Side-chain changes in a minibinder for a Roadblock/LAMTOR2 protein

The target was a Roadblock/LAMTOR2 domain-containing protein from Myxococcia.

Target sequence: MKVHRWGGPIEARRDHGTYGPERYDPEMTPLKISTEQMIALHTFFAEAAAVGEEALGEKTGCDTEVEVQEIRATALAEFGERGLCLSDDLVASTMGRLEGRLPGTLCLSLEPEEALLWARLAGGEDPIGAFVTLSRTLLEGVSSALGGLLEGHAGFVGAALVEEPELAMLVKTHAPSDTIVFSTRLRIDARDEVFTAVSHMLVEPKYLARVLSALSAAHH

Starting binder sequence: MLTEEEWREIEKRTVKDFLESFERLVRESDDSELIIKYLAVILRIFKFISDKEEFKKQAKEVIEKNSGYLSEETVEKLYEEVEKILG

Predicted complex (target, then binder):
Amino acid sequence: MKVHRWGGPIEARRDHGTYGPERYDPEMTPLKISTEQMIALHTFFAEAAAVGEEALGEKTGCDTEVEVQEIRATALAEFGERGLCLSDDLVASTMGRLEGRLPGTLCLSLEPEEALLWARLAGGEDPIGAFVTLSRTLLEGVSSALGGLLEGHAGFVGAALVEEPELAMLVKTHAPSDTIVFSTRLRIDARDEVFTAVSHMLVEPKYLARVLSALSAAHH
Amino acid sequence: MLTEEEWREIEKRTVKDFLESFERLVRESDDSELIIKYLAVILRIFKFISDKEEFKKQAKEVIEKNSGYLSEETVEKLYEEVEKILG
Repeated sequence: MKVHRWGGPIEARRDHGTYGPERYDPEMTPLKISTEQMIALHTFFAEAAAVGEEALGEKTGCDTEVEVQEIRATALAEFGERGLCLSDDLVASTMGRLEGRLPGTLCLSLEPEEALLWARLAGGEDPIGAFVTLSRTLLEGVSSALGGLLEGHAGFVGAALVEEPELAMLVKTHAPSDTIVFSTRLRIDARDEVFTAVSHMLVEPKYLARVLSALSAAHH
Repeated sequence: MLTEEEWREIEKRTVKDFLESFERLVRESDDSELIIKYLAVILRIFKFISDKEEFKKQAKEVIEKNSGYLSEETVEKLYEEVEKILG
């Protein structure tokens, strides 16, 4: 028996990020994160970046700095329009899973040419494996920061070259429609090279309250 | 820090989550082009997973399990994408 259809193709950006416009919430609640909460999130991601920068330095054998340049929170439906993106074109992306008390999805994206340069820092002849390993190393800082506040783990498990619209399609199809996307622009300086990366942390609102509460209780 | 075993388990659960989201798309959409694209992106993302043969088997099983929701042409194209991307 064929599954009932709700209006054809996914038009998430126009239909507020759900597949069945006839069944989705006709009013999407605006994202409500205070300035104080955004400052706390910035501090959290900066702490994660510091752990990641130290780990990258150890793994690559070179001086490495990782700086959080911008953090943006968007509703999933608005991700492609108001989210923080590298490019409208091809990006090199890794995908991962948050587990524990903040379940969700992690993604790290770089421009493909920068991903190749990044992979060379790890050495070897397997650039995809190197990209995954460096991505895992960088974002284990998120897991470490979560472990300090909540009992959580992060892991990166795959990598591909995808077009930015395909990444948005993947993310919007995979995640529940009420998902909040925290996007972080990173500047990475290593061995006289500068890389720009964007990470995405996809979490449901019901788990987000725990994170924001923990961040508000922790220093500042 | 995660052990290698913990990493492999996270890997398996991540793939399972994305294949389950593909099943939802198949049941909820009649856009065969979107369905084929979505699986293709999943296959590309996880192409270099630790147990590629198990992943390939799982992808084929998910296609077969949900074939009743799809035209024969769409099912053929999905299998073609699995072979093209995962070999």

All structures and outcomes described here came from computation, and none was measured in an experiment.

The first variant made F18I in the starting binder, which served as the template. F18, in the binder's first helix, lay against the target's M95, L170 and H174. Once this change was made, the predicted interaction was badly undermined. I18 reached only H174, probably because its shorter, branched side chain could not span the hydrophobic surface between the target's strand and helix.

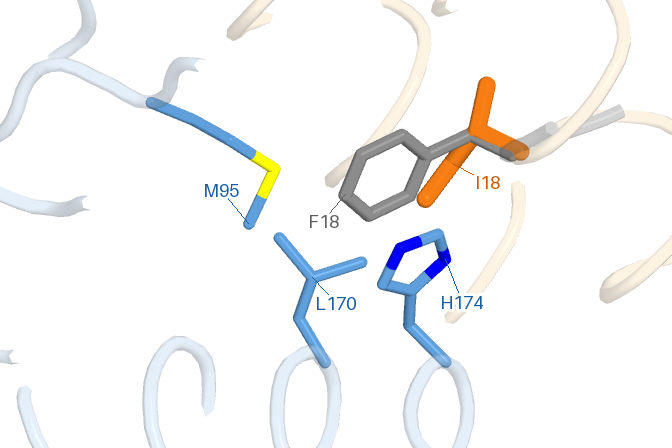
F18I beside the target's M95, L170 and H174, with the old side chain in gray, the new one in orange and target residues in blue. These views use one predicted model apiece and draw its polar contacts as dashes; the discussion ignores those that don't recur across predictions.

I45K changed a residue in the binder's second helix that touched the target's M95, G158 and A160 and formed a backbone hydrogen bond with A159. In this variant, the modelled hold on the target was much weaker. No reliable pose emerged, though burying a charge among those nonpolar residues would plausibly be costly.

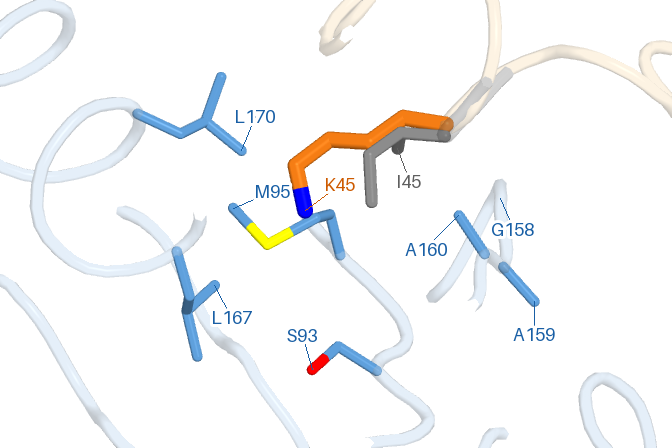
I45K laid onto the template's pose, near the target's M95, G158, A159 and A160.

D31F replaced a binder loop residue that had no consistent contact with the target. Its predicted affinity trailed the template's by a wide margin. The binder could not be placed with confidence, and the contacts offered no explanation.

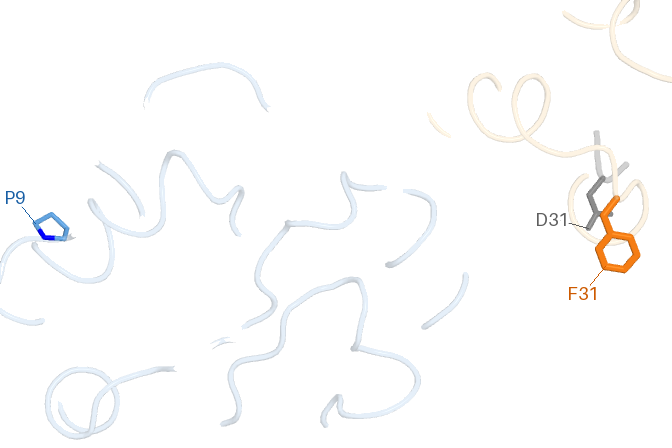
D31F shown with the target's P9.

F18A removed the binder's ring from against the target's M95, L170 and H174. Relative to the template, this was predicted to make a far poorer binder. The pose became uncertain, presumably because a methyl group covered little of that surface.

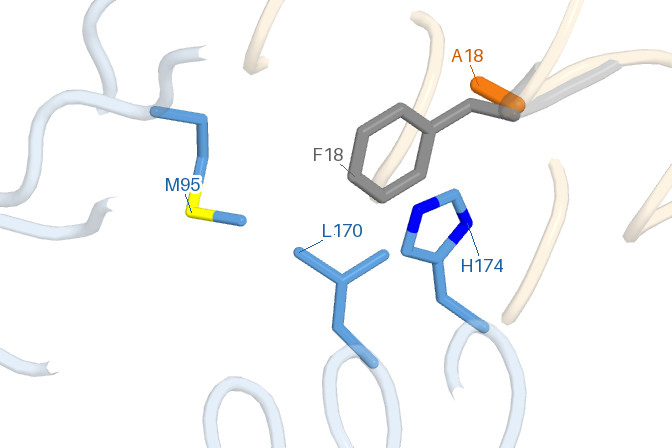
F18A laid onto the template's pose, with the target's M95, L170 and H174.

R13W changed an arginine in the binder's first helix that formed a salt bridge with the target's E99 and leaned against R97, despite their like charges. With this change applied, computed binding fell steeply. W13 still touched R97, but the salt bridge was gone and the binder shifted, with its K37 now meeting the target's E166. A bulky ring with no good bond to E99 seemed ill suited to this charged spot.

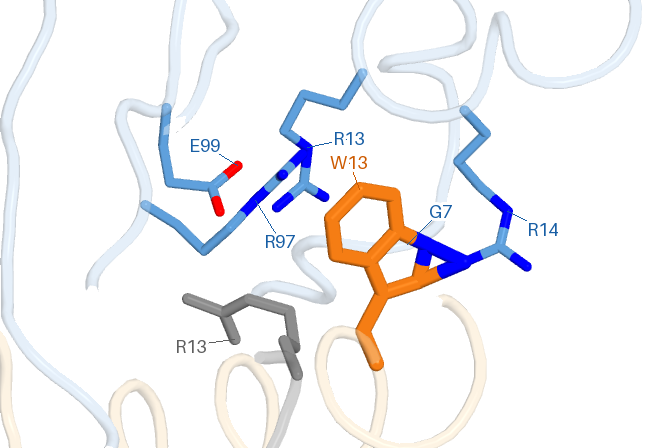
Binder change R13W near the target's R97 and E99.

W7Y altered a residue early in the first helix that rested on the target's R136, E140 and G155. It left a stronger predicted binder and became the template. Y7 kept only the R136 contact in this model, while the binder's I10 gained one with the target's V157. The smaller ring may have let the helix settle against the strand, though the contacts did not fully account for the gain.

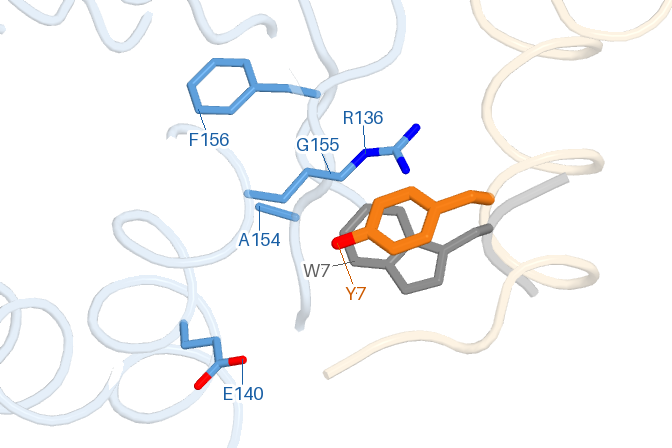
W7Y with the target's R136, E140 and G155.

R13N, made on the new template, replaced the arginine that paired with the target's E99 and lay along R97. Once it was made, the predicted interaction was about as strong as before, and the template kept R13. N13 touched R97 and hydrogen-bonded to E99, which the binder's I10 now also reached. A neutral polar partner for E99 apparently sufficed, perhaps because giving up the salt bridge also relieved repulsion from R97.

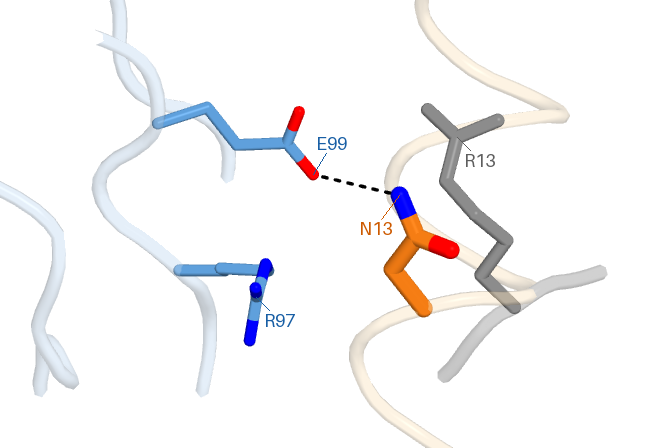
Binder change R13N with the target's R97 and E99.

R13P put proline in place of the same arginine, with its contacts to the target's R97 and E99. In this variant, the binder's computed hold was far weaker. P13 made only a backbone hydrogen bond to R97, and the binder's F46 lost the target's G158. Proline offered E99 nothing and probably strained the helix as well.

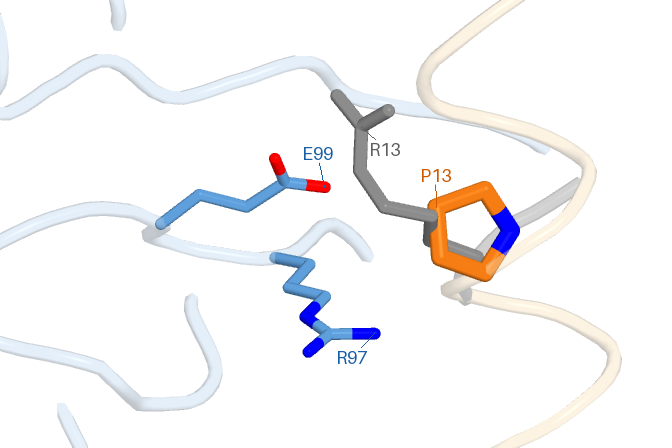
Binder change R13P near the target's R97 and E99, with the template laid onto the variant's pose.

I45E replaced the isoleucine that, in this template, touched the target's M95 and G158 and bonded through its backbone to A159. The predicted affinity fell short of the template's. E45 kept the backbone bond, hydrogen-bonded to S93 and the backbone of M95, and touched M95, A160 and L170. Elsewhere, the binder's I10 lost V157 and its R44 lost a bond to the target's L161 backbone. The new hydrogen bonds probably did not repay the cost of taking a carboxylate out of water.

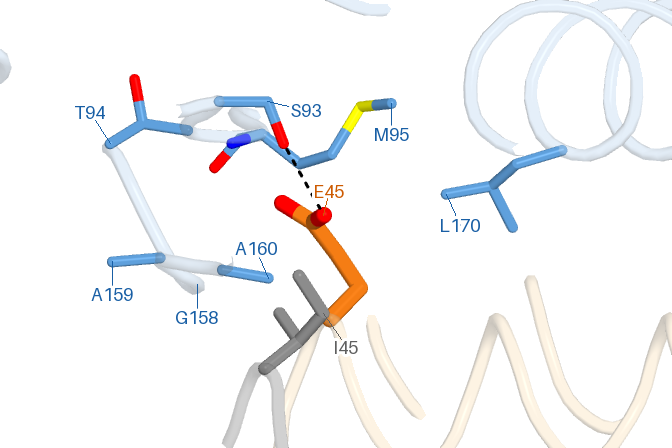
I45E with the target's S93, M95, A159, A160 and L170.

I45F put a ring in place of that isoleucine, by the target's M95, G158 and A159. Relative to the template, it made a better binder in the prediction, and it was carried forward with W7Y. F45 preserved the backbone bond and spread across S93, T94, M95, A159, A160, V162 and L170, although the binder's R24 lost its bond to the target's H174 backbone. The pocket seemed to have room that isoleucine had left empty, and phenylalanine filled it without bringing a charge.

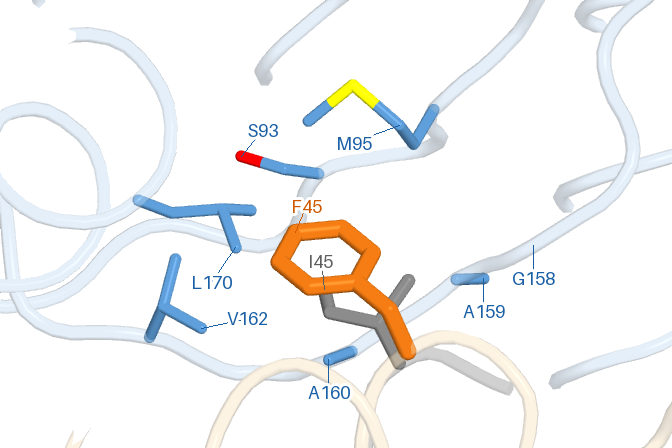
I45F among the target's S93, M95, A159, A160, V162 and L170.

Y38F removed the hydroxyl from a second-helix residue lying on the target's M169, L170 and T173. With this change, predicted binding went up, and F38 joined Y7 and F45 in the template. The ring kept its neighbours and added H174, while the binder's I10 picked up the target's H153. Without a hydroxyl to accommodate, it could probably sit more snugly on this largely nonpolar helix face.

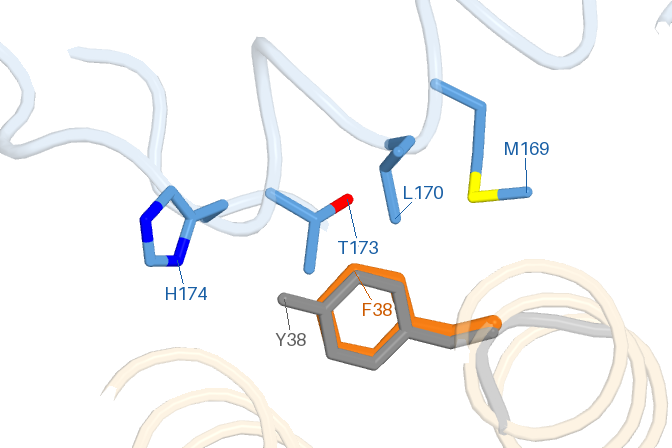
Y38F against the target's M169, L170, T173 and H174.

R13W was then made on this template, where the arginine still touched the target's R97 and paired with E99. It left a much weaker predicted binder. W13 only grazed those residues, and the binder's M1, Y7 and I10 lost their contacts with the target's E140, G155 and R97, respectively. As before, the likely trouble was a large ring displacing a polar interaction and unsettling its surroundings.

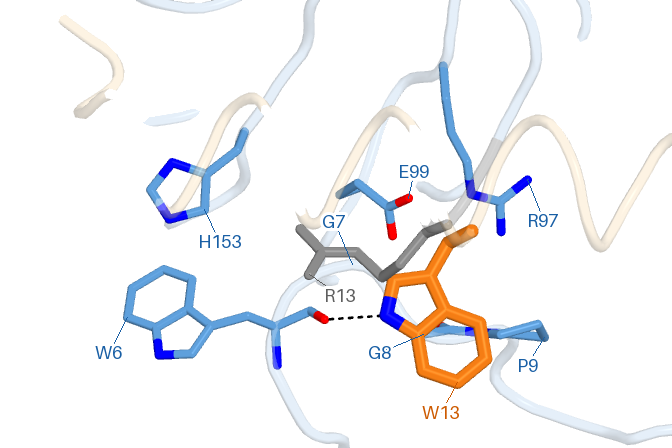
Binder change R13W on the updated template, with the target's R97, E99 and H153.

F38L exchanged the binder's ring on the target's M169, L170, T173 and H174 for an aliphatic side chain. Once it was made, the modelled interaction was weakened. L38 kept the other contacts but lost H174. The binder's R24 regained its bond to the H174 backbone, while M1 and I10 lost the target's E140 and H153. Both tyrosine and leucine had missed H174, suggesting that the reach of a plain phenyl ring mattered.

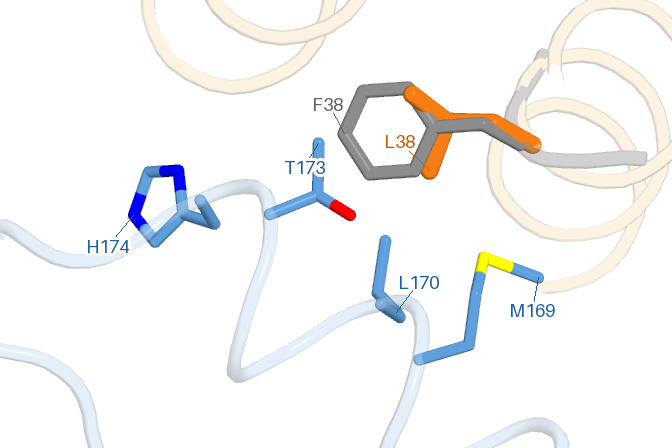
F38L with the target's M169, L170, T173 and H174.

F18K introduced a charge where the binder's phenylalanine covered the target's M95, L170 and H174. In this variant, the predicted hold was much weaker. There was no dependable pose to inspect. Taken with isoleucine and alanine, lysine suggested that this position needed a broad, nonpolar side chain.

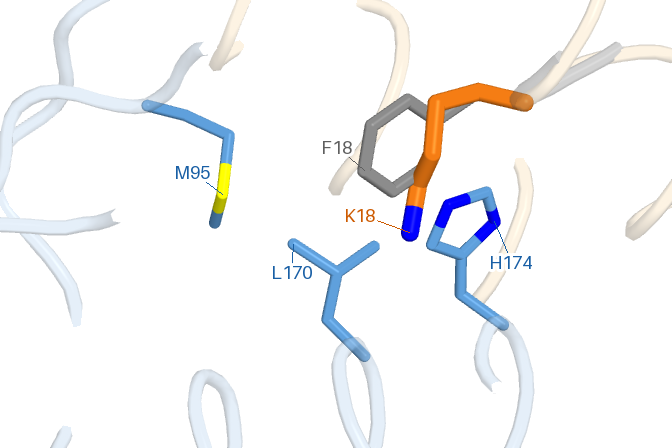
F18K laid onto the template's pose, beside the target's M95, L170 and H174.

V41D changed a second-helix valine nestled against the target's E166, M169 and L170. Its computed affinity lay far below the template's. D41 lost that packing and sat near the like charge of E166, which probably repelled it. A new salt bridge from the binder's K37 to E166 evidently did not compensate.

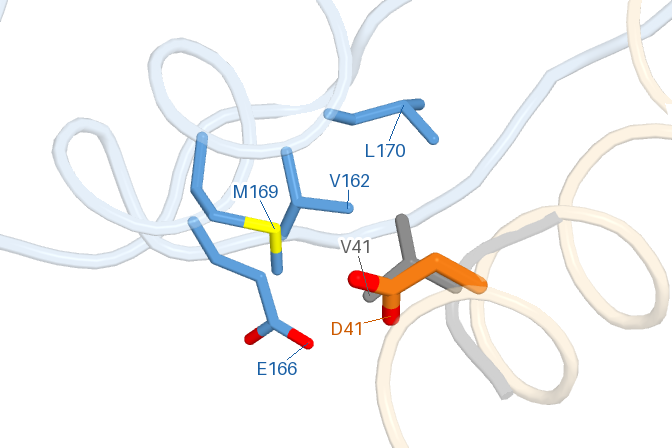
V41D near the target's E166, M169 and L170.

The best design overall carried W7Y, I45F and Y38F. It was predicted to bind far better than the starting design, and its interface was modelled with confidence.

Final binder sequence: MLTEEEYREIEKRTVKDFLESFERLVRESDDSELIIKFLAVILRFFKFISDKEEFKKQAKEVIEKNSGYLSEETVEKLYEEVEKILG

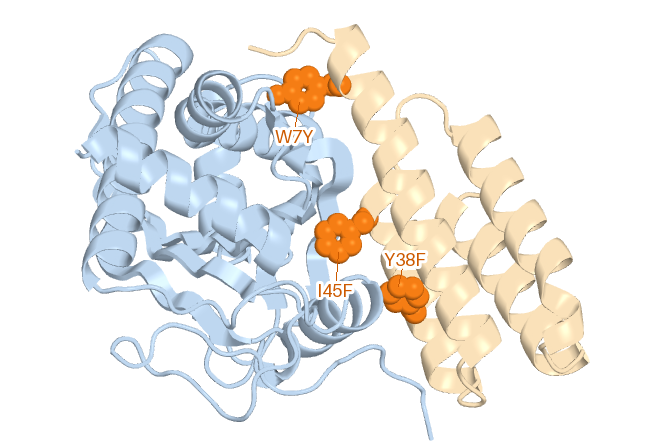
The whole final complex, with the target in pale blue, the binder in pale orange and the side chains that differ from the start as orange spheres.

The predictions favored a binder that covered the target's hydrophobic surface around M95, M169 and L170 with well-fitted nonpolar side chains. Phenylalanine did best of those tried at binder positions 18, 38 and 45: F18 spanned M95, L170 and H174, F38 lay along the target helix, and F45 filled the pocket by A160 and V162 while keeping its backbone bond to A159. Valine at 41 completed this patch.

Toward the edges, the models preferred tyrosine to tryptophan at binder position 7, by the target's R136, and accepted either arginine or asparagine at 13 as a polar partner for E99. Salt bridges from the binder's D17 and R44 to the target's R97 and E166 were present in both the starting and final designs, but were not tested. The predictions argued against charges at binder positions 18, 41 and 45, smaller side chains at 18 and 38, tryptophan or proline at 13, and phenylalanine in place of the loop residue D31.